Tuning a nanobody against a bacterial peptidyl-prolyl isomerase

The target is a bacterial peptidyl-prolyl cis-trans isomerase: MAEGLGIEDVKEGTGEEARAGHQVTVHYVGTLTNGNKFDASRDRGPQGFSFKLGAGQVIKGWDEGVAGMRVGGVRKLTIPPELGYGARGFPPVIPPGSTLLFEVELLAVK

The starting nanobody, numbered sequentially along its chain: QVQLVESGGGLVQAGGSLRLSCAASGSSSSILIFGWYRQAPGKERELVAAISVRGGSTYYADSVKGRFTISRDNAKNTVYLQMNSLKPEDTAVYYCAAALDILSPEYWGQGTQVTVSS

All structures and binding effects here are computed predictions that experiments would have to confirm.

1. Problem: In the binder, Ile33 rests against the target's Phe90 and Val93, and Tyr59 against its Pro91 and Pro92. How would I33F/Y59F change engagement with the target? Solution: Predicted engagement weakens, so the starting design remains the baseline. No reliable bound structure emerges. A ring at position 33 may crowd the target's loop, but the lost tyrosine hydroxyl could also matter.

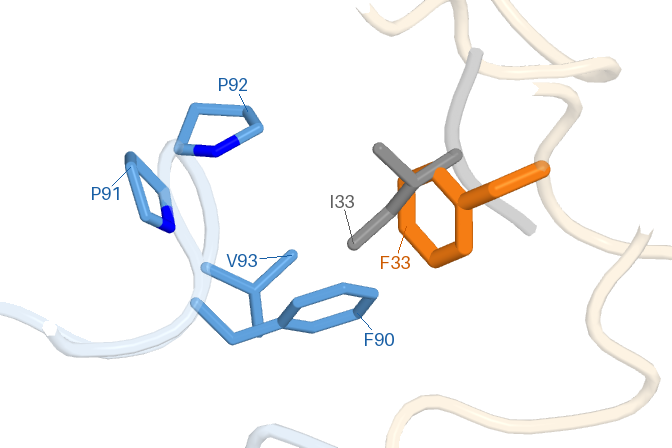
I33F near target Phe90 and Val93, with the old side chain gray, the new one orange and target residues blue. Only one of the repeated predictions is pictured each time, with dashes for its possible hydrogen bonds; only those that persist from model to model count as bonds in the text.

2. Problem: Binder Ile51 grazes target Pro92, while binder Ile102 sits among target Phe38, Asp39, Tyr85, Phe90, Val93 and Ile94. How does I51H/I102L alter the interaction? Solution: The predicted interaction is about the same, and the baseline stays. His51 makes no lasting contact. Leu102 loses a backbone hydrogen bond to Asp39 but keeps most of the hydrophobic packing, which may be enough.

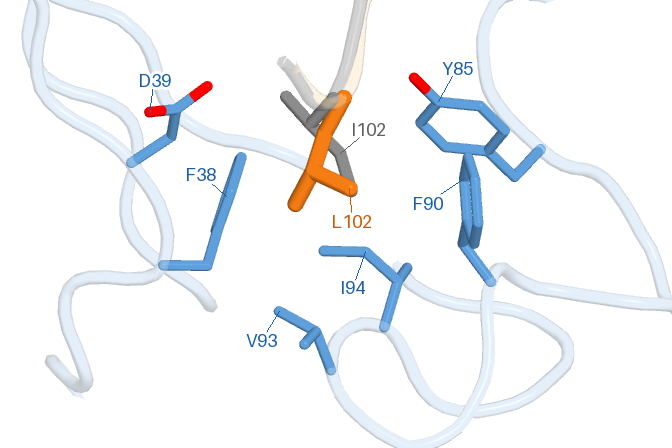
I102L among target Phe38, Asp39, Tyr85 and Phe90.

3. Problem: Binder Ile31 has no stable contact, while Leu103 in CDR3 fills a target pocket of Tyr28, Phe49, Val58, Ile59, Trp62 and Phe102. How does I31V/L103N compare with the baseline? Solution: It is predicted to do better and becomes the baseline. Val31 stays out of contact, and Asn103 keeps only Phe49 and Val58. Other contacts shift, with binder Leu32 reaching target Asp39 and binder Asp101 reaching target Arg44, but they do not clearly explain the gain.

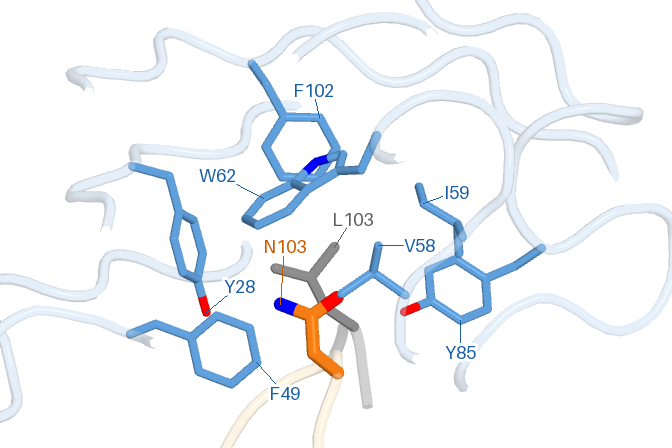
L103N among target Tyr28, Phe49, Val58 and Trp62.

4. Problem: The binder's Leu32 touches target Asp39, its Ser57 touches target Pro92, and its Ile102 backbone hydrogen-bonds to target Asp39 and Tyr85. How does L32K/S57L/I102P bind relative to the baseline? Solution: It is predicted to bind far more weakly and is dropped. The complex cannot be placed reliably. Proline lacks a backbone NH and could disrupt hydrogen bonding at position 102, though the other substitutions may contribute.

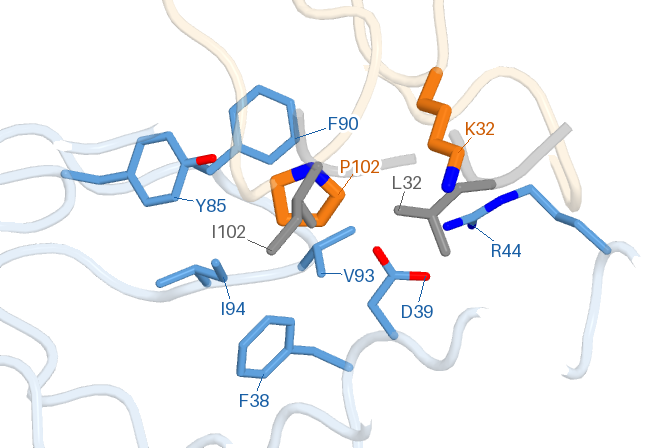
I102P and L32K near target Phe38, Asp39 and Tyr85.

5. Problem: Binder Ile33 meets target Phe90, Pro92 and Val93. In CDR3, Ile102 lies against target Asp39 and nearby aromatic rings, and Asn103 against target Phe49 and Val58. Does I33T/I102T/N103L make the binder stick better? Solution: Yes, predicted binding improves, and all three carry forward. Thr33 retains Pro92 and Val93, Thr102 adds a side-chain hydrogen bond to Asp39, and Leu103 contacts target Tyr28, Phe49 and Trp62. Both the new bond and the refilled pocket plausibly help, but this round cannot separate them.

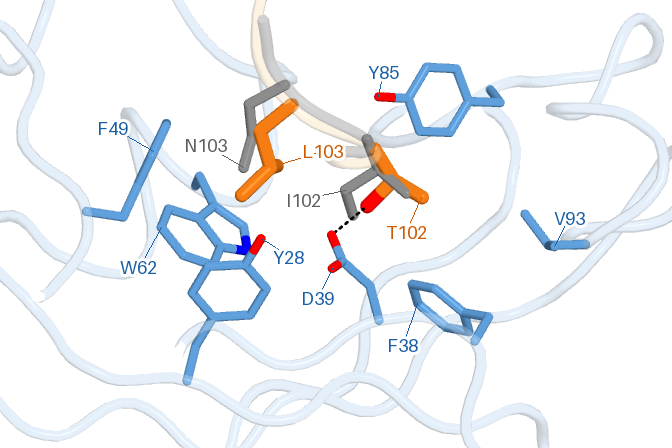
I102T and N103L with target Tyr28, Asp39, Phe49 and Trp62.

6. Problem: Binder Asp101 only brushes target Tyr28, Asp39, Arg44, Phe49 and Phe90. How would D101S change engagement? Solution: Predicted engagement strengthens, giving a new baseline. Ser101 makes the same faint contacts, while neighboring Thr102 now packs against target Tyr85. Removing a negative charge near Asp39 and several aromatic rings may ease repulsion or the cost of shedding water.

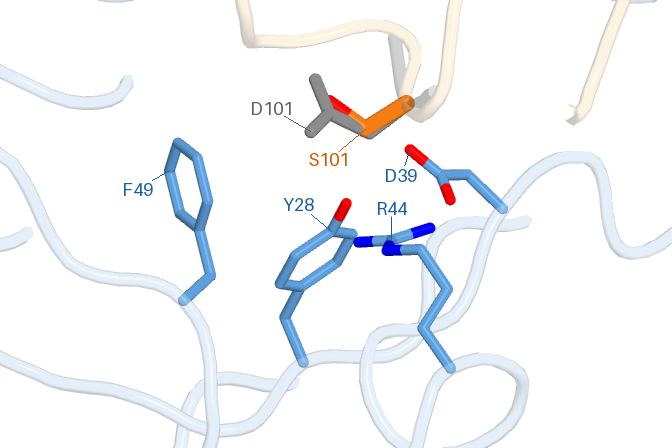
D101S near target Tyr28, Asp39, Arg44 and Phe49.

7. Problem: On the binder, Ser30 touches target Arg44, Arg54 lies near the similarly positive target Lys37, and Gly55 has no steady partner. How does S30L/R54K/G55T alter the interaction? Solution: The modelled interaction is essentially unaltered, and the baseline stands. Leu30 only skims Arg44, Thr55 stays free, and Lys54 forms a salt bridge with target Asp43. Contacts lost at binder Leu32 and Thr33 may offset any benefit.

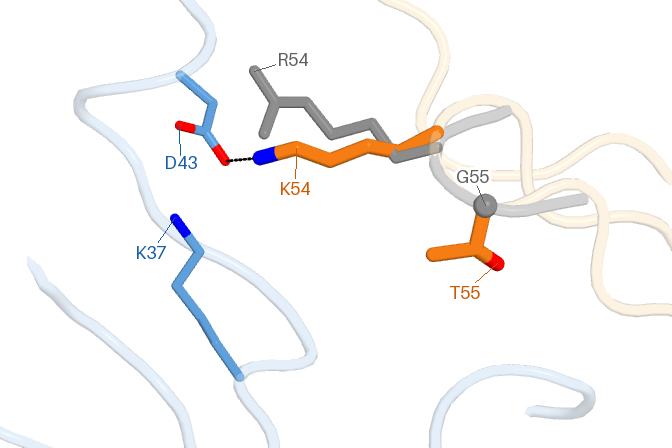
R54K and G55T with target Lys37 and Asp43.

8. Problem: The binder's Leu32 contacts target Asp39, its Ser52 grazes target Pro92 and Val93, and its Ser57 leans on Pro92. How does L32F/S52T/S57P measure up? Solution: It is predicted to fall far below the baseline. Phe32 adds Val93, and Thr52 and Pro57 both touch Pro92, but binder Ser30, Thr33 and Thr102 lose contacts. Added bulk or a stiffer CDR2 may shift the binder's seating.

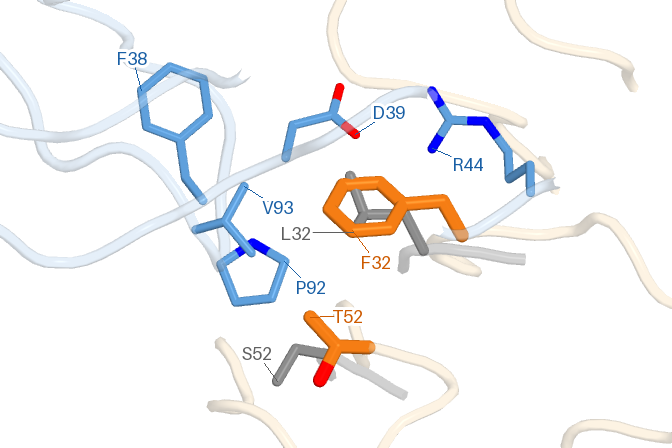
L32F and S52T near target Asp39, Pro92 and Val93.

9. Problem: Gly55 in the binder's CDR2 makes no lasting target contact. How does G55T alone bind compared with the baseline? Solution: It is expected to bind about equally and is not kept. Thr55 also finds no partner, which probably explains the tolerance.

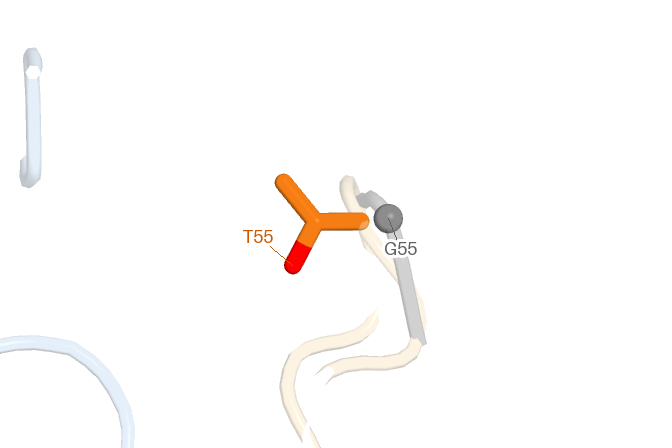
G55T, with no target residue close enough to draw.

10. Problem: Binder Arg54 sits near target Lys37. Does R54K alone make the binder stick better? Solution: No, predicted binding stays roughly level, and arginine remains. Lys54 gains the salt bridge to target Asp43 but is still close to Lys37. Competition from water may leave that bridge worth little.

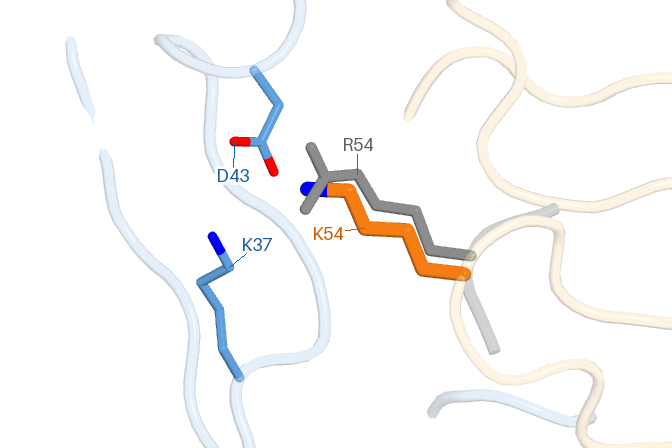
R54K with target Lys37 and Asp43.

11. Problem: Binder Ser52 lightly touches target Pro92 and Val93, and binder Leu103 nestles among target Tyr28, Phe49, Val58, Ile59 and Trp62. How would S52D/L103F change engagement? Solution: Predicted engagement weakens sharply, and the pair is discarded. Asp52 presses on Val93, Phe103 adds target Phe102, and binder Thr33 loses Pro92. A charge against a nonpolar surface or an oversized ring in the pocket could be responsible.

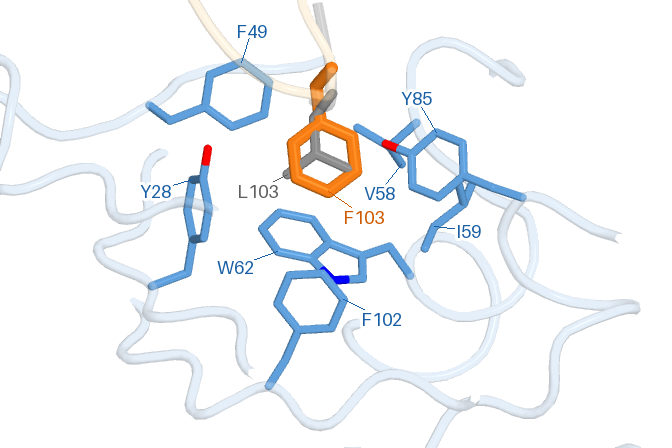
L103F among target Tyr28, Phe49, Trp62 and Phe102.

12. Problem: Binder Ser52 and Tyr59 border the target loop around Pro92, and binder Thr102 hydrogen-bonds to target Asp39 and Tyr85. How does S52I/Y59L/T102M alter the interaction? Solution: The predicted interaction is greatly diminished, so the baseline holds. There is no dependable structure to inspect. Methionine cannot replace threonine's hydroxyl, but the CDR2 substitutions are suspects too.

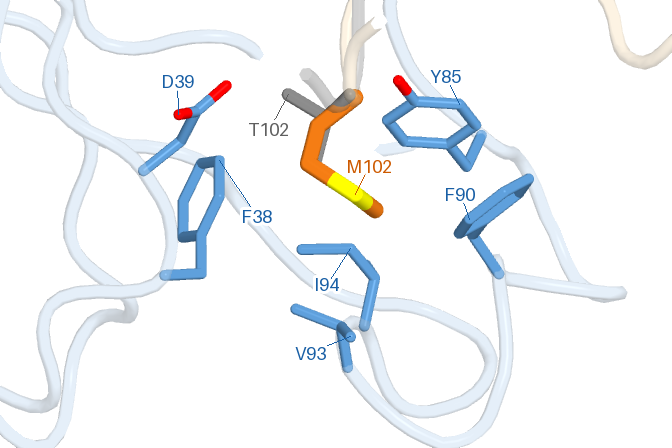
T102M near target Phe38, Asp39, Tyr85 and Phe90.

13. Problem: Ser30 in the binder's CDR1 rests against target Arg44. How does S30Q compare with the baseline? Solution: It is predicted to roughly match it and is not adopted. Gln30 keeps the contact and adds a hydrogen bond to the Arg44 backbone. Pinning down a flexible side chain may cost what the bond earns.

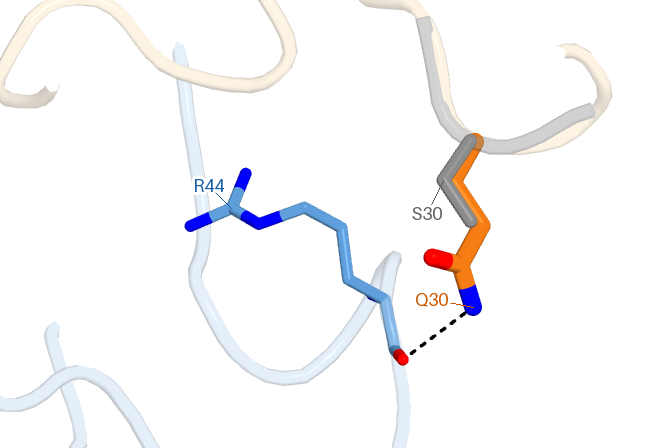
S30Q beside target Arg44.

14. Problem: The binder's Leu32 touches target Asp39, its Thr33 target Pro92 and Val93, and its Tyr59 target Pro91 and Pro92. How does L32Y/T33W/Y59F bind relative to the baseline? Solution: Computed binding is far weaker, and nothing is kept. Tyr32 and Trp33 hydrogen-bond to the target backbone at Phe38 and Pro91 respectively, and Phe59 retains both prolines. However, binder Ser30, Ala99 and Thr102 lose contacts, suggesting that the large CDR1 rings displace other parts of the interface.

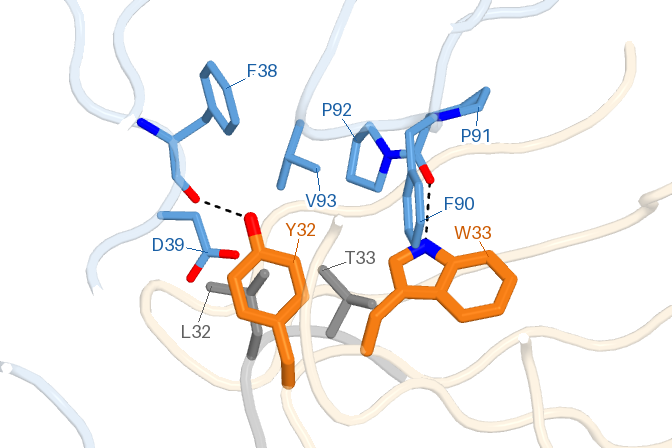
L32Y and T33W near target Phe38, Asp39, Phe90 and Pro91.

15. Problem: Binder Ser52 skims target Pro92 and Val93, while binder Tyr59 covers target Pro91 and Pro92. Does S52N/Y59L make the binder stick better? Solution: No, predicted binding is much worse, and the baseline stays. Asn52 meets Val93, Leu59 loses Pro91, and binder Ala50 picks up both prolines, while binder Ser57 and Leu103 lose contacts. Aromatic rings stack well on proline, so removing one may hurt, as may enlarging position 52.

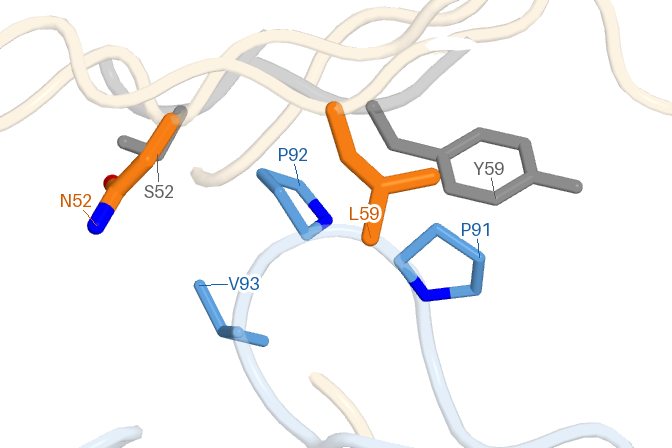
Y59L and S52N with target Pro91, Pro92 and Val93.

16. Problem: Binder Ser30 contacts target Arg44, and binder Ser52 just reaches target Pro92 and Val93. How would S30N/S52I change engagement? Solution: Modelled engagement drops steeply, so both serines stay. Asn30 retains Arg44. Ile52 settles on Pro92 and Val93, while binder Thr33 loses both and binder Leu32 loses target Asp39. The larger residue at 52 may wedge CDR1 away.

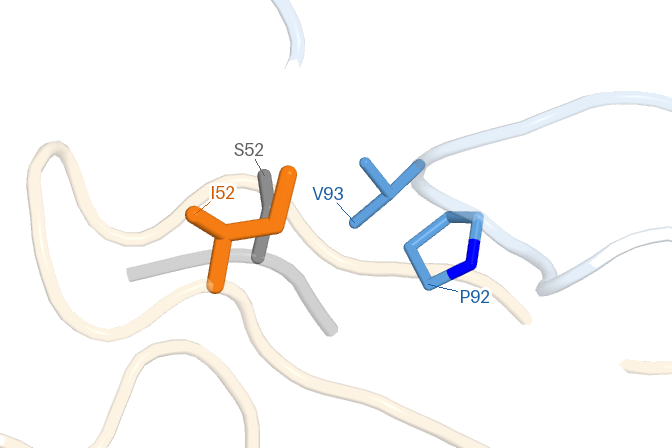
S52I beside target Pro92 and Val93.

17. Problem: Binder Ser30 and Ser57 touch target Arg44 and Pro92 respectively, and binder Leu103 occupies the hydrophobic pocket. How does S30P/S57N/L103N alter the interaction? Solution: The predicted interaction is much diminished, and the variant is set aside. Pro30 and Asn57 keep their partners, but Asn103 holds only target Phe49 and Trp62, and binder Leu32 loses target Asp39. Poorer pocket filling may contribute, yet Asn103 was part of the gain in round 3, so the accompanying substitutions or changed background probably matter.

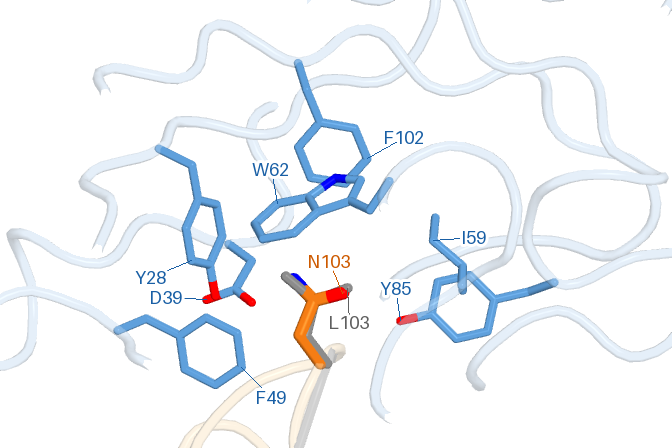
L103N among target Tyr28, Phe49, Ile59 and Trp62.

18. Problem: Binder Thr102 sits among target Phe38, Tyr85, Phe90 and Ile94, and hydrogen-bonds to target Asp39 through both backbone and side chain. How does T102I compare with the baseline? Solution: It is predicted to perform far worse, so threonine stays. Ile102 keeps the hydrophobic neighbors but loses both bonds to Asp39, and binder Thr33 slips off target Pro92. This lone substitution isolates the value of threonine here, most likely through its hydroxyl.

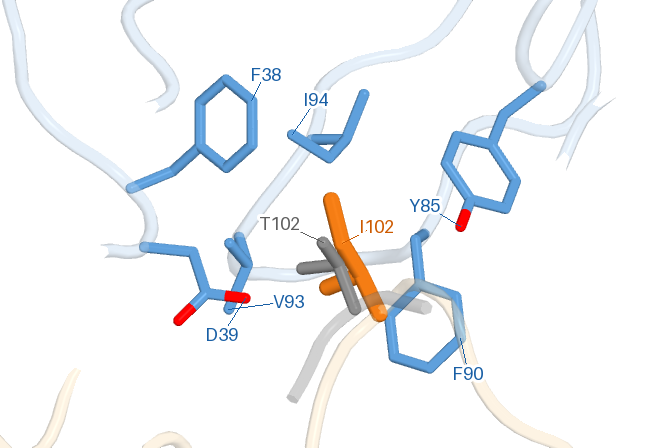
T102I among target Phe38, Asp39, Tyr85 and Phe90.

The best design is the baseline from round 6, which carries I31V/I33T/D101S/I102T, has a confidently modelled interface and is predicted to bind far better than the start: QVQLVESGGGLVQAGGSLRLSCAASGSSSSVLTFGWYRQAPGKERELVAAISVRGGSTYYADSVKGRFTISRDNAKNTVYLQMNSLKPEDTAVYYCAAALSTLSPEYWGQGTQVTVSS

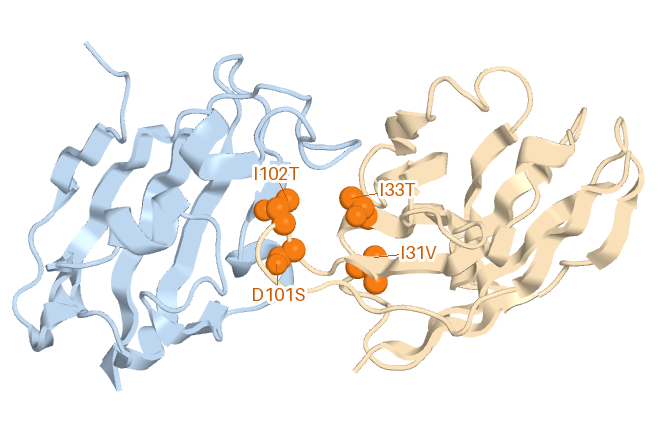
The final complex, with the target pale blue, the binder pale orange and side chains that differ from the start as orange spheres.

The predictions favor a binder anchored by CDR3. Position 102 is best served by threonine, which packs among the target's aromatic rings while hydrogen-bonding to its Asp39. Position 101 prefers small, neutral serine to aspartate. Leucine at 103 suits the pocket around target Phe49 and Trp62, although that position is never changed alone.

A second patch grips the target loop from Phe90 to Val93, using binder Thr33, Leu47, Ser57, Tyr59 and Ala99. Here the predictions favor keeping serine at 52 and 57 and tyrosine at 59, and avoiding aromatic rings at 32 and 33, though all of that evidence comes from combined substitutions. Binder positions 30, 54 and 55 tolerate some change, but an extra hydrogen bond or salt bridge at this rim brings no predicted gain.